Scientist: A histidine on a helix sits at the heart of the site on our target, a VRR-NUC domain from Gammaproteobacteria.

The target is: MTTVRESAIEKHLRVEVRKAGGVAYKFISPGVRGVPDRVVLLPGGRIVFVECKAPGEKPRPDQLRCHAKLHALGFDVVVLDSKNLEGIL

The starting nanobody is: QVQLVETGGGLVQPGGSLRLSCTASGFTFSSGYMTWYRQAPGKQRELVAVIDPSGGDTNYTDSVRGRFTISRDNTKNMVYLQMNSLKPEDTAVYYCNVYFRSSWGQGTQVTVSS

Modelled complex:
């Protein structure tokens, strides 16, 4: 049930990023826990890491630590739990 | 544009308390994951605390758990960090941020010294 709503949010992300001339690739890092679900690549070399969640779901502690590391390195991170793409587009 | 301004730092003795404030503008504050980070000289910036958009969930790095409290006021677009039982190892520049901004402001200096 919550997976279906997360998938709708993820689809919305992919569609809108494509309309903006970008791509939202699935991000997998074997051996590293908590990486965001998607890496969003936008024109001009812009990169946004996106963690998709069903509405009301929160990142796990390992995800929060990974998000903080990426953010401290200078990359934008978005926890996306709705169709509002502020911070991405 | 996103603007986040940190205030409330200062010099305090071990065991003392400080409350940091962060004023936010230029984004939908009530939808942002807000954070406090700190950076001591010669060290990497580290997460201190994070608070979800509603203010209902918080998380802390282990070294501050039980001593620091992050909170937010969505009606005033403010984030706070209450720091109790301060230790010399808490000395750092403290930064407020939101996850979708990867640049940093000036921060506010906290110095814990006997």

Colleague: That is target H71, which binder Y37, N97 and W104 lean against. Numbering runs sequentially along each chain, with no antibody scheme. Every structure and outcome here is computed, and none is measured. Each trial swaps binder residues in the template, meaning the best design so far.

Scientist: Would V50L+F100Y bind more weakly than the starting template, or more strongly?

Colleague: More weakly, the prediction says. Binder V50 rests on target L64, while F100 in CDR3 pairs its backbone with target V77 and lies against E86 and G87. Both swaps add bulk, but the variant has no reliable pose to show whether crowding matters.

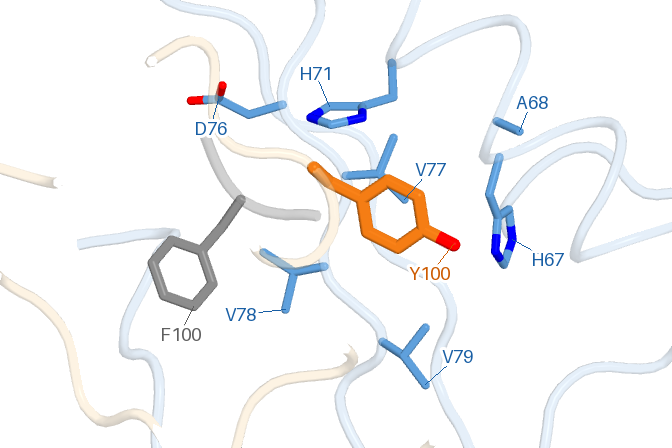
F100Y, overlaid on the earlier pose near target D76, V77 and V78, with the old side chain gray, the new orange and the target blue. Dashes in these pictures mark polar contacts in a single prediction; some don't hold up in repeat predictions, and the text doesn't count them.

Scientist: Is F27Y+T28H+D57N an upgrade?

Colleague: No, a predicted downgrade. Binder T28 hydrogen-bonds to target E86, which F27 only grazes, and binder D57 lies against target K58. Histidine may not reproduce threonine's bonds, though the variant's placement is too uncertain to tell.

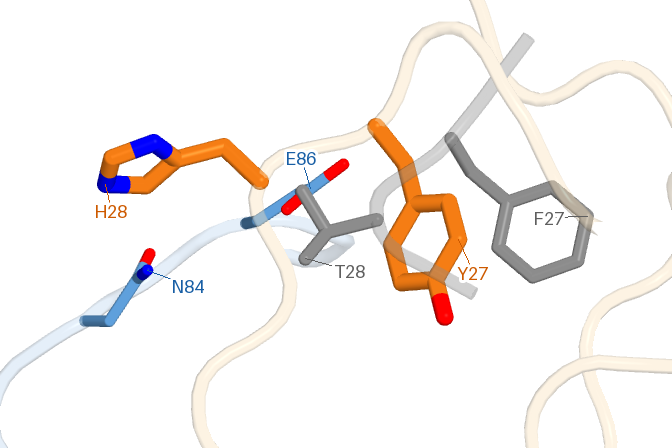
T28H and F27Y beside target N84 and E86.

Scientist: Tell me plainly whether F27R+D52E+S54D helps or harms binding.

Colleague: It harms predicted binding. Binder D52 forms a salt bridge with target K58, with S54 at its fringe. More negative charge near a lysine sounds attractive, but no dependable pose emerges, so the loss goes unexplained.

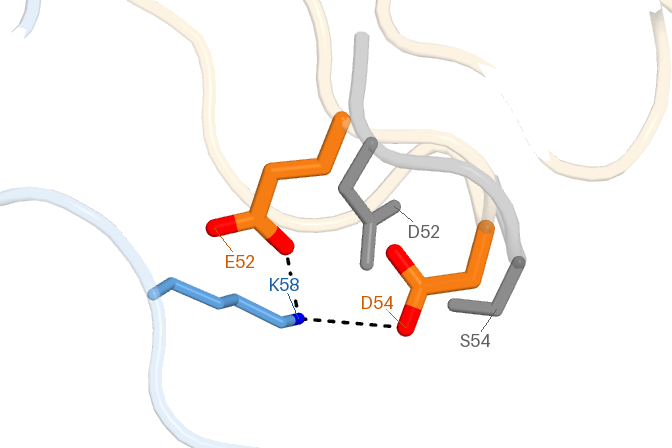
D52E and S54D beside target K58.

Scientist: Should T58P+Y99I be avoided?

Colleague: Yes, modelled binding drops. Binder Y99 lies against target H67, V77 and V79 and pairs backbones with V77, whereas binder T58 has no lasting contact. The variant cannot be placed reliably. Proline might distort CDR2, or isoleucine, branched close to the backbone, might fit poorly.

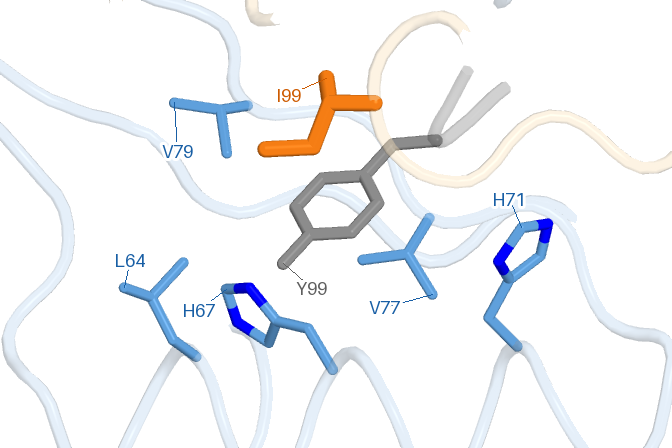
Y99I among target H67, H71, V77 and V79.

Scientist: Choose one label for S31T+Y33S: beneficial, detrimental or neutral.

Colleague: Detrimental, by prediction. Binder S31 only brushes target E86, but the Y33 ring covers target P59 and V79. Serine is probably too small to cover that nonpolar patch, although there is no trustworthy pose to check.

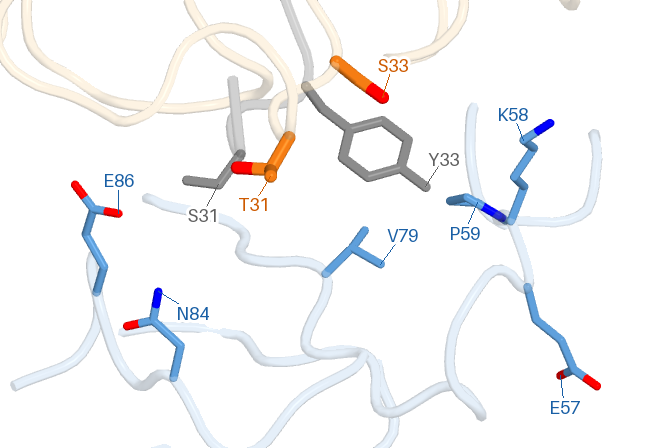
Y33S and S31T near target P59, V79 and E86.

Scientist: Tell me if S31N+N59I+Y99L compromises binding.

Colleague: It doesn't; predicted binding is far stronger, and this becomes the template. Binder N59 hardly reaches the target, whereas I59 settles against its helix at P61, L64 and R65. Binder L99 keeps the backbone bond to target V77 and trades contact with V79 for H71, while binder N31 stays peripheral. Target K58 gains a hydrogen bond from binder S54 and loses its packing with D57, and the two chains' R65 residues come close despite their like charges. Better nonpolar fit along the helix plausibly drives the gain, but no swap can claim it alone.

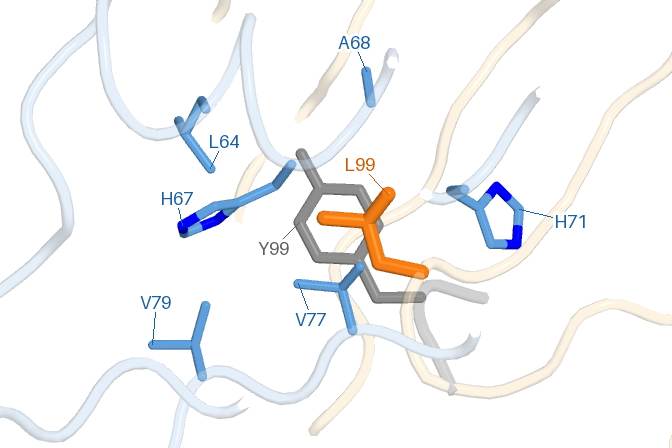
Y99L among target H67, H71, V77 and V79.

Scientist: Would I59N+L99M bind more weakly than this new template, or more strongly?

Colleague: More weakly, as modelled. Binder M99 keeps leucine's contacts and adds target A68, while the restored N59 merely skims target P61 and R65. That suggests isoleucine's packing is missed, though methionine could also carry a cost.

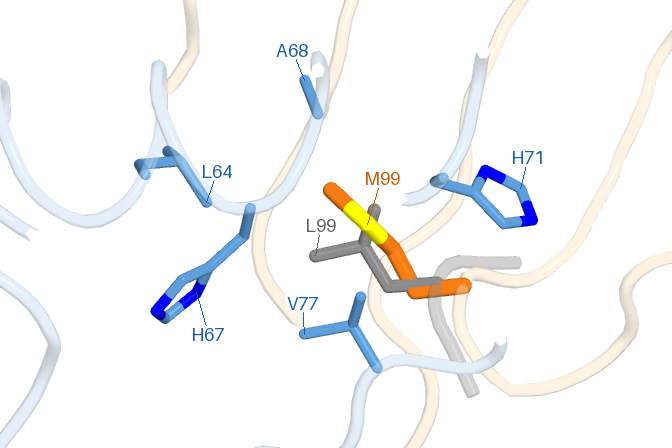
L99M among target H67, A68, H71 and V77.

Scientist: Is D52G+G56D an upgrade?

Colleague: Yes, a predicted upgrade, and both swaps enter the template. Target K58 loses its salt bridges with binder D52 and D57 and gains one with D56, while G52 makes no steady contact. Position 56 may offer the lysine a better-placed acid, or glycine may let the loop relax.

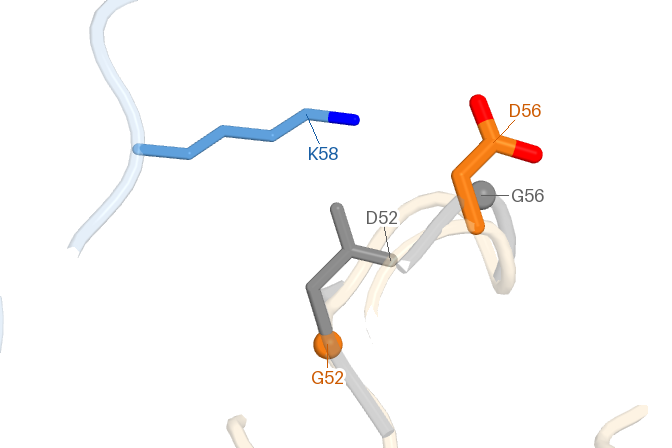
D52G and G56D around target K58.

Scientist: Does D56P+L99F help or harm?

Colleague: It harms computed binding greatly. Proline removes the salt bridge to target K58. Binder F99 scarcely meets target V77, losing both leucine's backbone bond there and its packing on H71. Two anchors go together, so the blame cannot be divided.

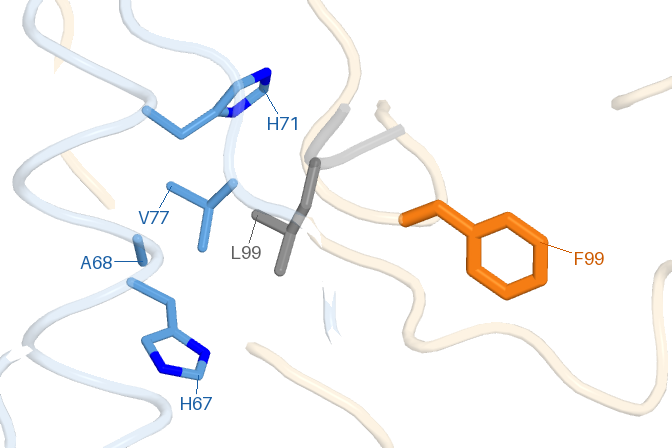
L99F near target H67, H71 and V77.

Scientist: Should F27R+T35P+F100Y be avoided?

Colleague: Yes, expected binding falls. Binder Y100 gains packing on target V78 and E86 and a hydrogen bond to E86, but lacks the backbone pairing with V77. Binder T28 also loses its bonds to E86. Binder R27 makes no stable contact, and P35 grazes target H71 as threonine does. The new contacts apparently fail to repay the lost bonds, and proline may add strain.

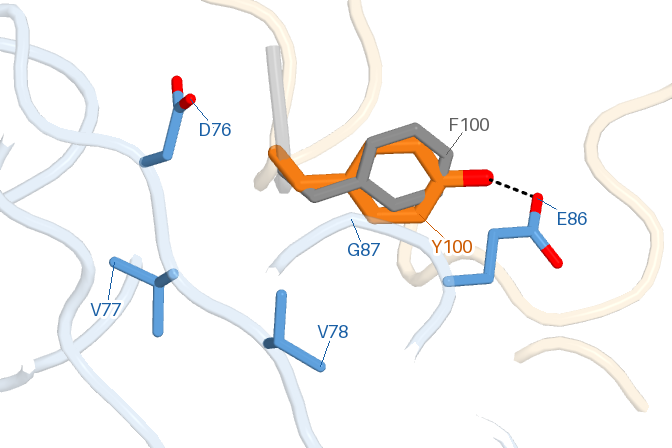
F100Y beside target V77, V78, E86 and G87.

Scientist: Is N97G+F100L beneficial, detrimental or neutral?

Colleague: Beneficial in the prediction, so the template takes both. Binder G97 largely withdraws from target H71, and L100 keeps the backbone bond to target V77 while giving up G87. Meanwhile binder R101 gains a salt bridge to target D76, despite nearing the target's positive R46. Smaller side chains may let CDR3 settle more favorably along the strand.

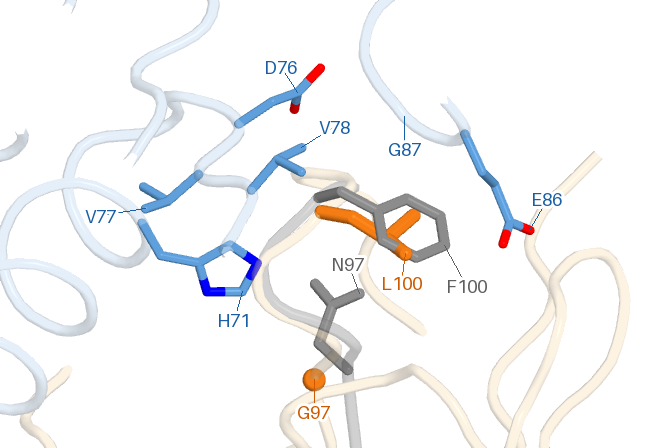
F100L and N97G near target H71, D76 and V77.

Scientist: Does D57W+S102M compromise binding?

Colleague: Yes, predicted binding suffers badly, with no convincing pose. Binder D57 lies against target K58, and S102 hydrogen-bonds to the backbone of target G74 while its own backbone bonds to D76. Methionine lacks serine's hydroxyl, and either replacement may be too bulky.

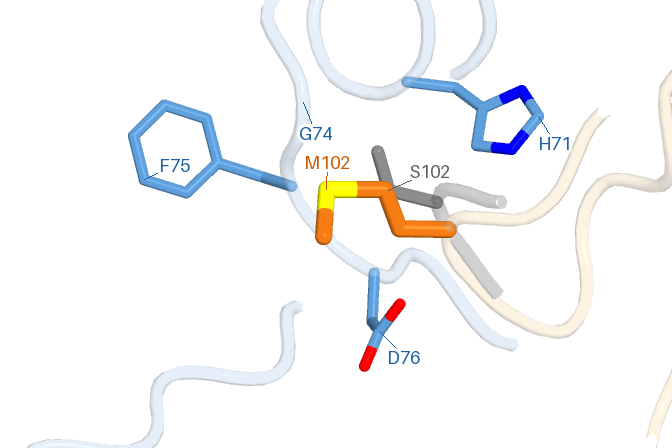
S102M beside target G74, F75 and D76.

Scientist: Would Y33D+I59P bind more weakly than the template, or more strongly?

Colleague: Far more weakly, by prediction. Binder Y33 covers target P59, L64 and V79, and binder I59 covers the neighboring stretch of helix. The variant finds no clear placement. I infer that a charge suits this nonpolar surface poorly, and proline may disturb the binder's backbone.

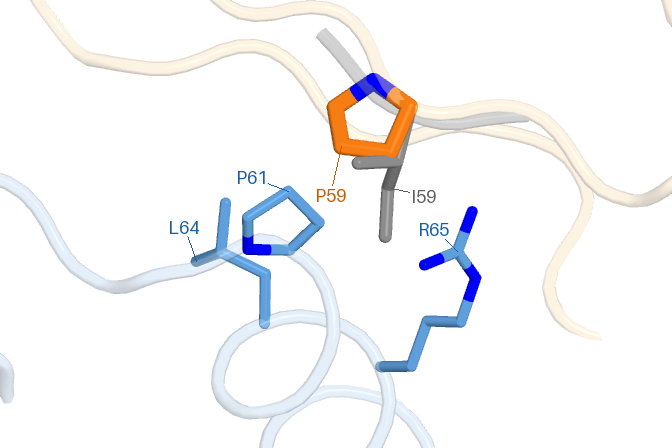
I59P, overlaid on the earlier pose, beside target P61, L64 and R65.

Scientist: Is I59V+L99V+S102R an upgrade?

Colleague: No, a large predicted downgrade. The valines shorten the side chains that reach target L64 and H71, and arginine replaces the small serine tucked against target G74. Lost reach and crowding are both plausible, but the pose is too doubtful to decide.

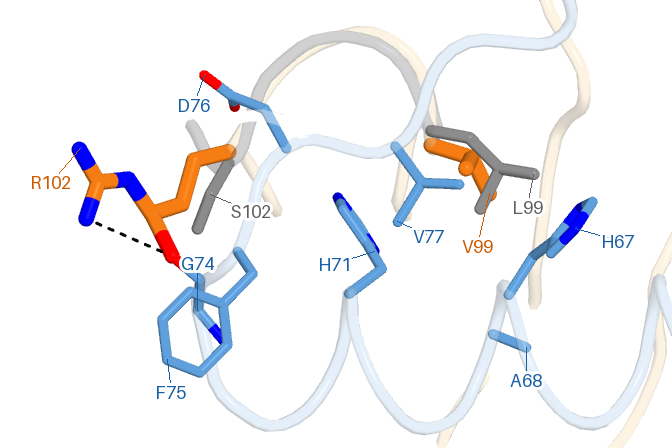
S102R and L99V near target H71, G74, D76 and V77.

Scientist: Plainly, does F27P+Y33Q+L100I help or harm?

Colleague: It harms modelled binding severely. Binder Q33 hydrogen-bonds to the backbone of target L64 but abandons P59 and V79. Binder I100 touches target V78 and G87 yet loses the V77 backbone bond. Binder P27 has no steady contact, T28 releases target E86, and D57 leaves target K58. These widespread losses seem to outweigh the additions.

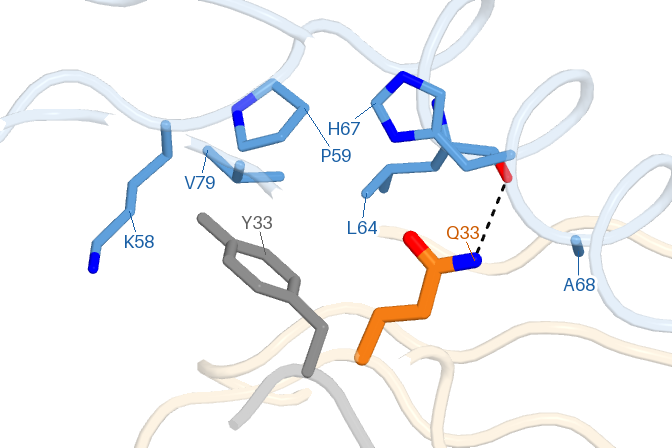
Y33Q near target P59, L64 and V79.

Scientist: Should F27L+D56E+I59H be avoided?

Colleague: Yes, predicted binding drops sharply. Binder F27 is marginal at the interface. Glutamate keeps the charge facing target K58 but lengthens its reach, and histidine puts a polar ring where isoleucine meets the helix. Without a credible pose, the cause stays open.

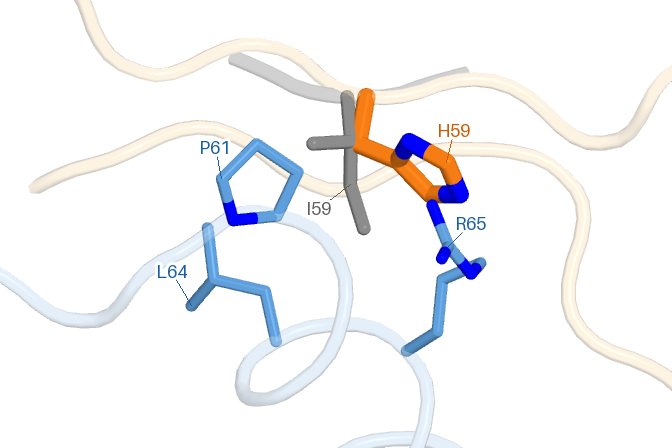
I59H beside target P61, L64 and R65.

Scientist: Which label fits D56N+I59R: beneficial, detrimental or neutral?

Colleague: Strongly detrimental, as computed. Uncharged binder N56 cannot form the salt bridge and only grazes target K58. Binder R59 retains target P61 but loses L64 and R65, perhaps repelled by the latter's positive charge.

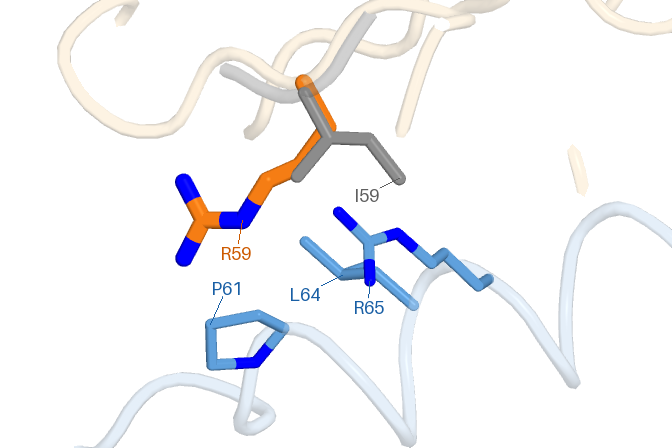
I59R beside target P61, L64 and R65.

Scientist: Tell me if Y33F+I59L compromises binding.

Colleague: Yes, it is predicted to. Binder F33 keeps tyrosine's packing partners, while L59 holds target L64 and R65 but loses P61. Binder N31 gains a hydrogen bond to target E86. Isoleucine's particular shape may matter, though so might tyrosine's hydroxyl.

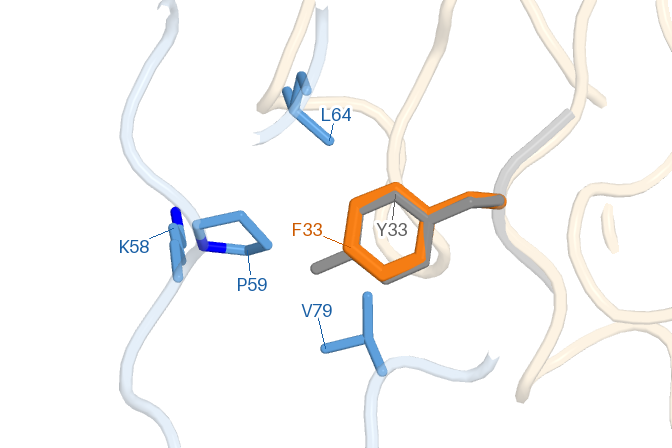
Y33F near target P59, L64 and V79.

Scientist: Which design comes out best overall?

Colleague: The template carrying S31N+D52G+G56D+N59I+N97G+Y99L+F100L. It is predicted to bind far better than the start, with a confidently modelled interface.

Its sequence is: QVQLVETGGGLVQPGGSLRLSCTASGFTFSNGYMTWYRQAPGKQRELVAVIGPSGDDTIYTDSVRGRFTISRDNTKNMVYLQMNSLKPEDTAVYYCGVLLRSSWGQGTQVTVSS

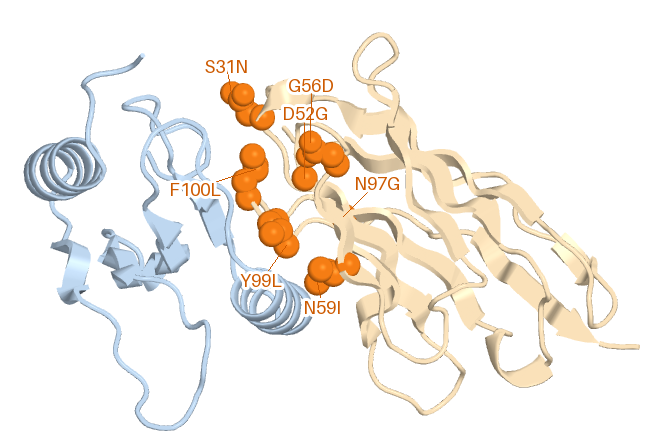
The whole final complex, with the target pale blue, the binder pale orange and side chains that differ from the start as orange spheres.

Scientist: So what does this target want from a binder?

Colleague: The predictions favor closely fitted nonpolar side chains: binder I59 on target P61, L64 and R65, binder L99 among target H67, H71 and V77, and binder Y33 over target P59, L64 and V79. Framework Y37, L47 and W104 also line the helix, though they are never varied.

They also favor polar anchors around that core. Binder L99 and L100 pair backbones with target V77, aspartate at binder 56 meets target K58, and binder R101 meets target D76. Small hydroxyl residues at binder 28 and 102 bond to target E86 and G74, respectively.

They disfavor variants that break the V77 pairing, remove the ring at 33, replace I59 or D56, enlarge S102 or introduce proline, even when new contacts appear. Since every trial combines swaps, each preference for a single position remains an inference.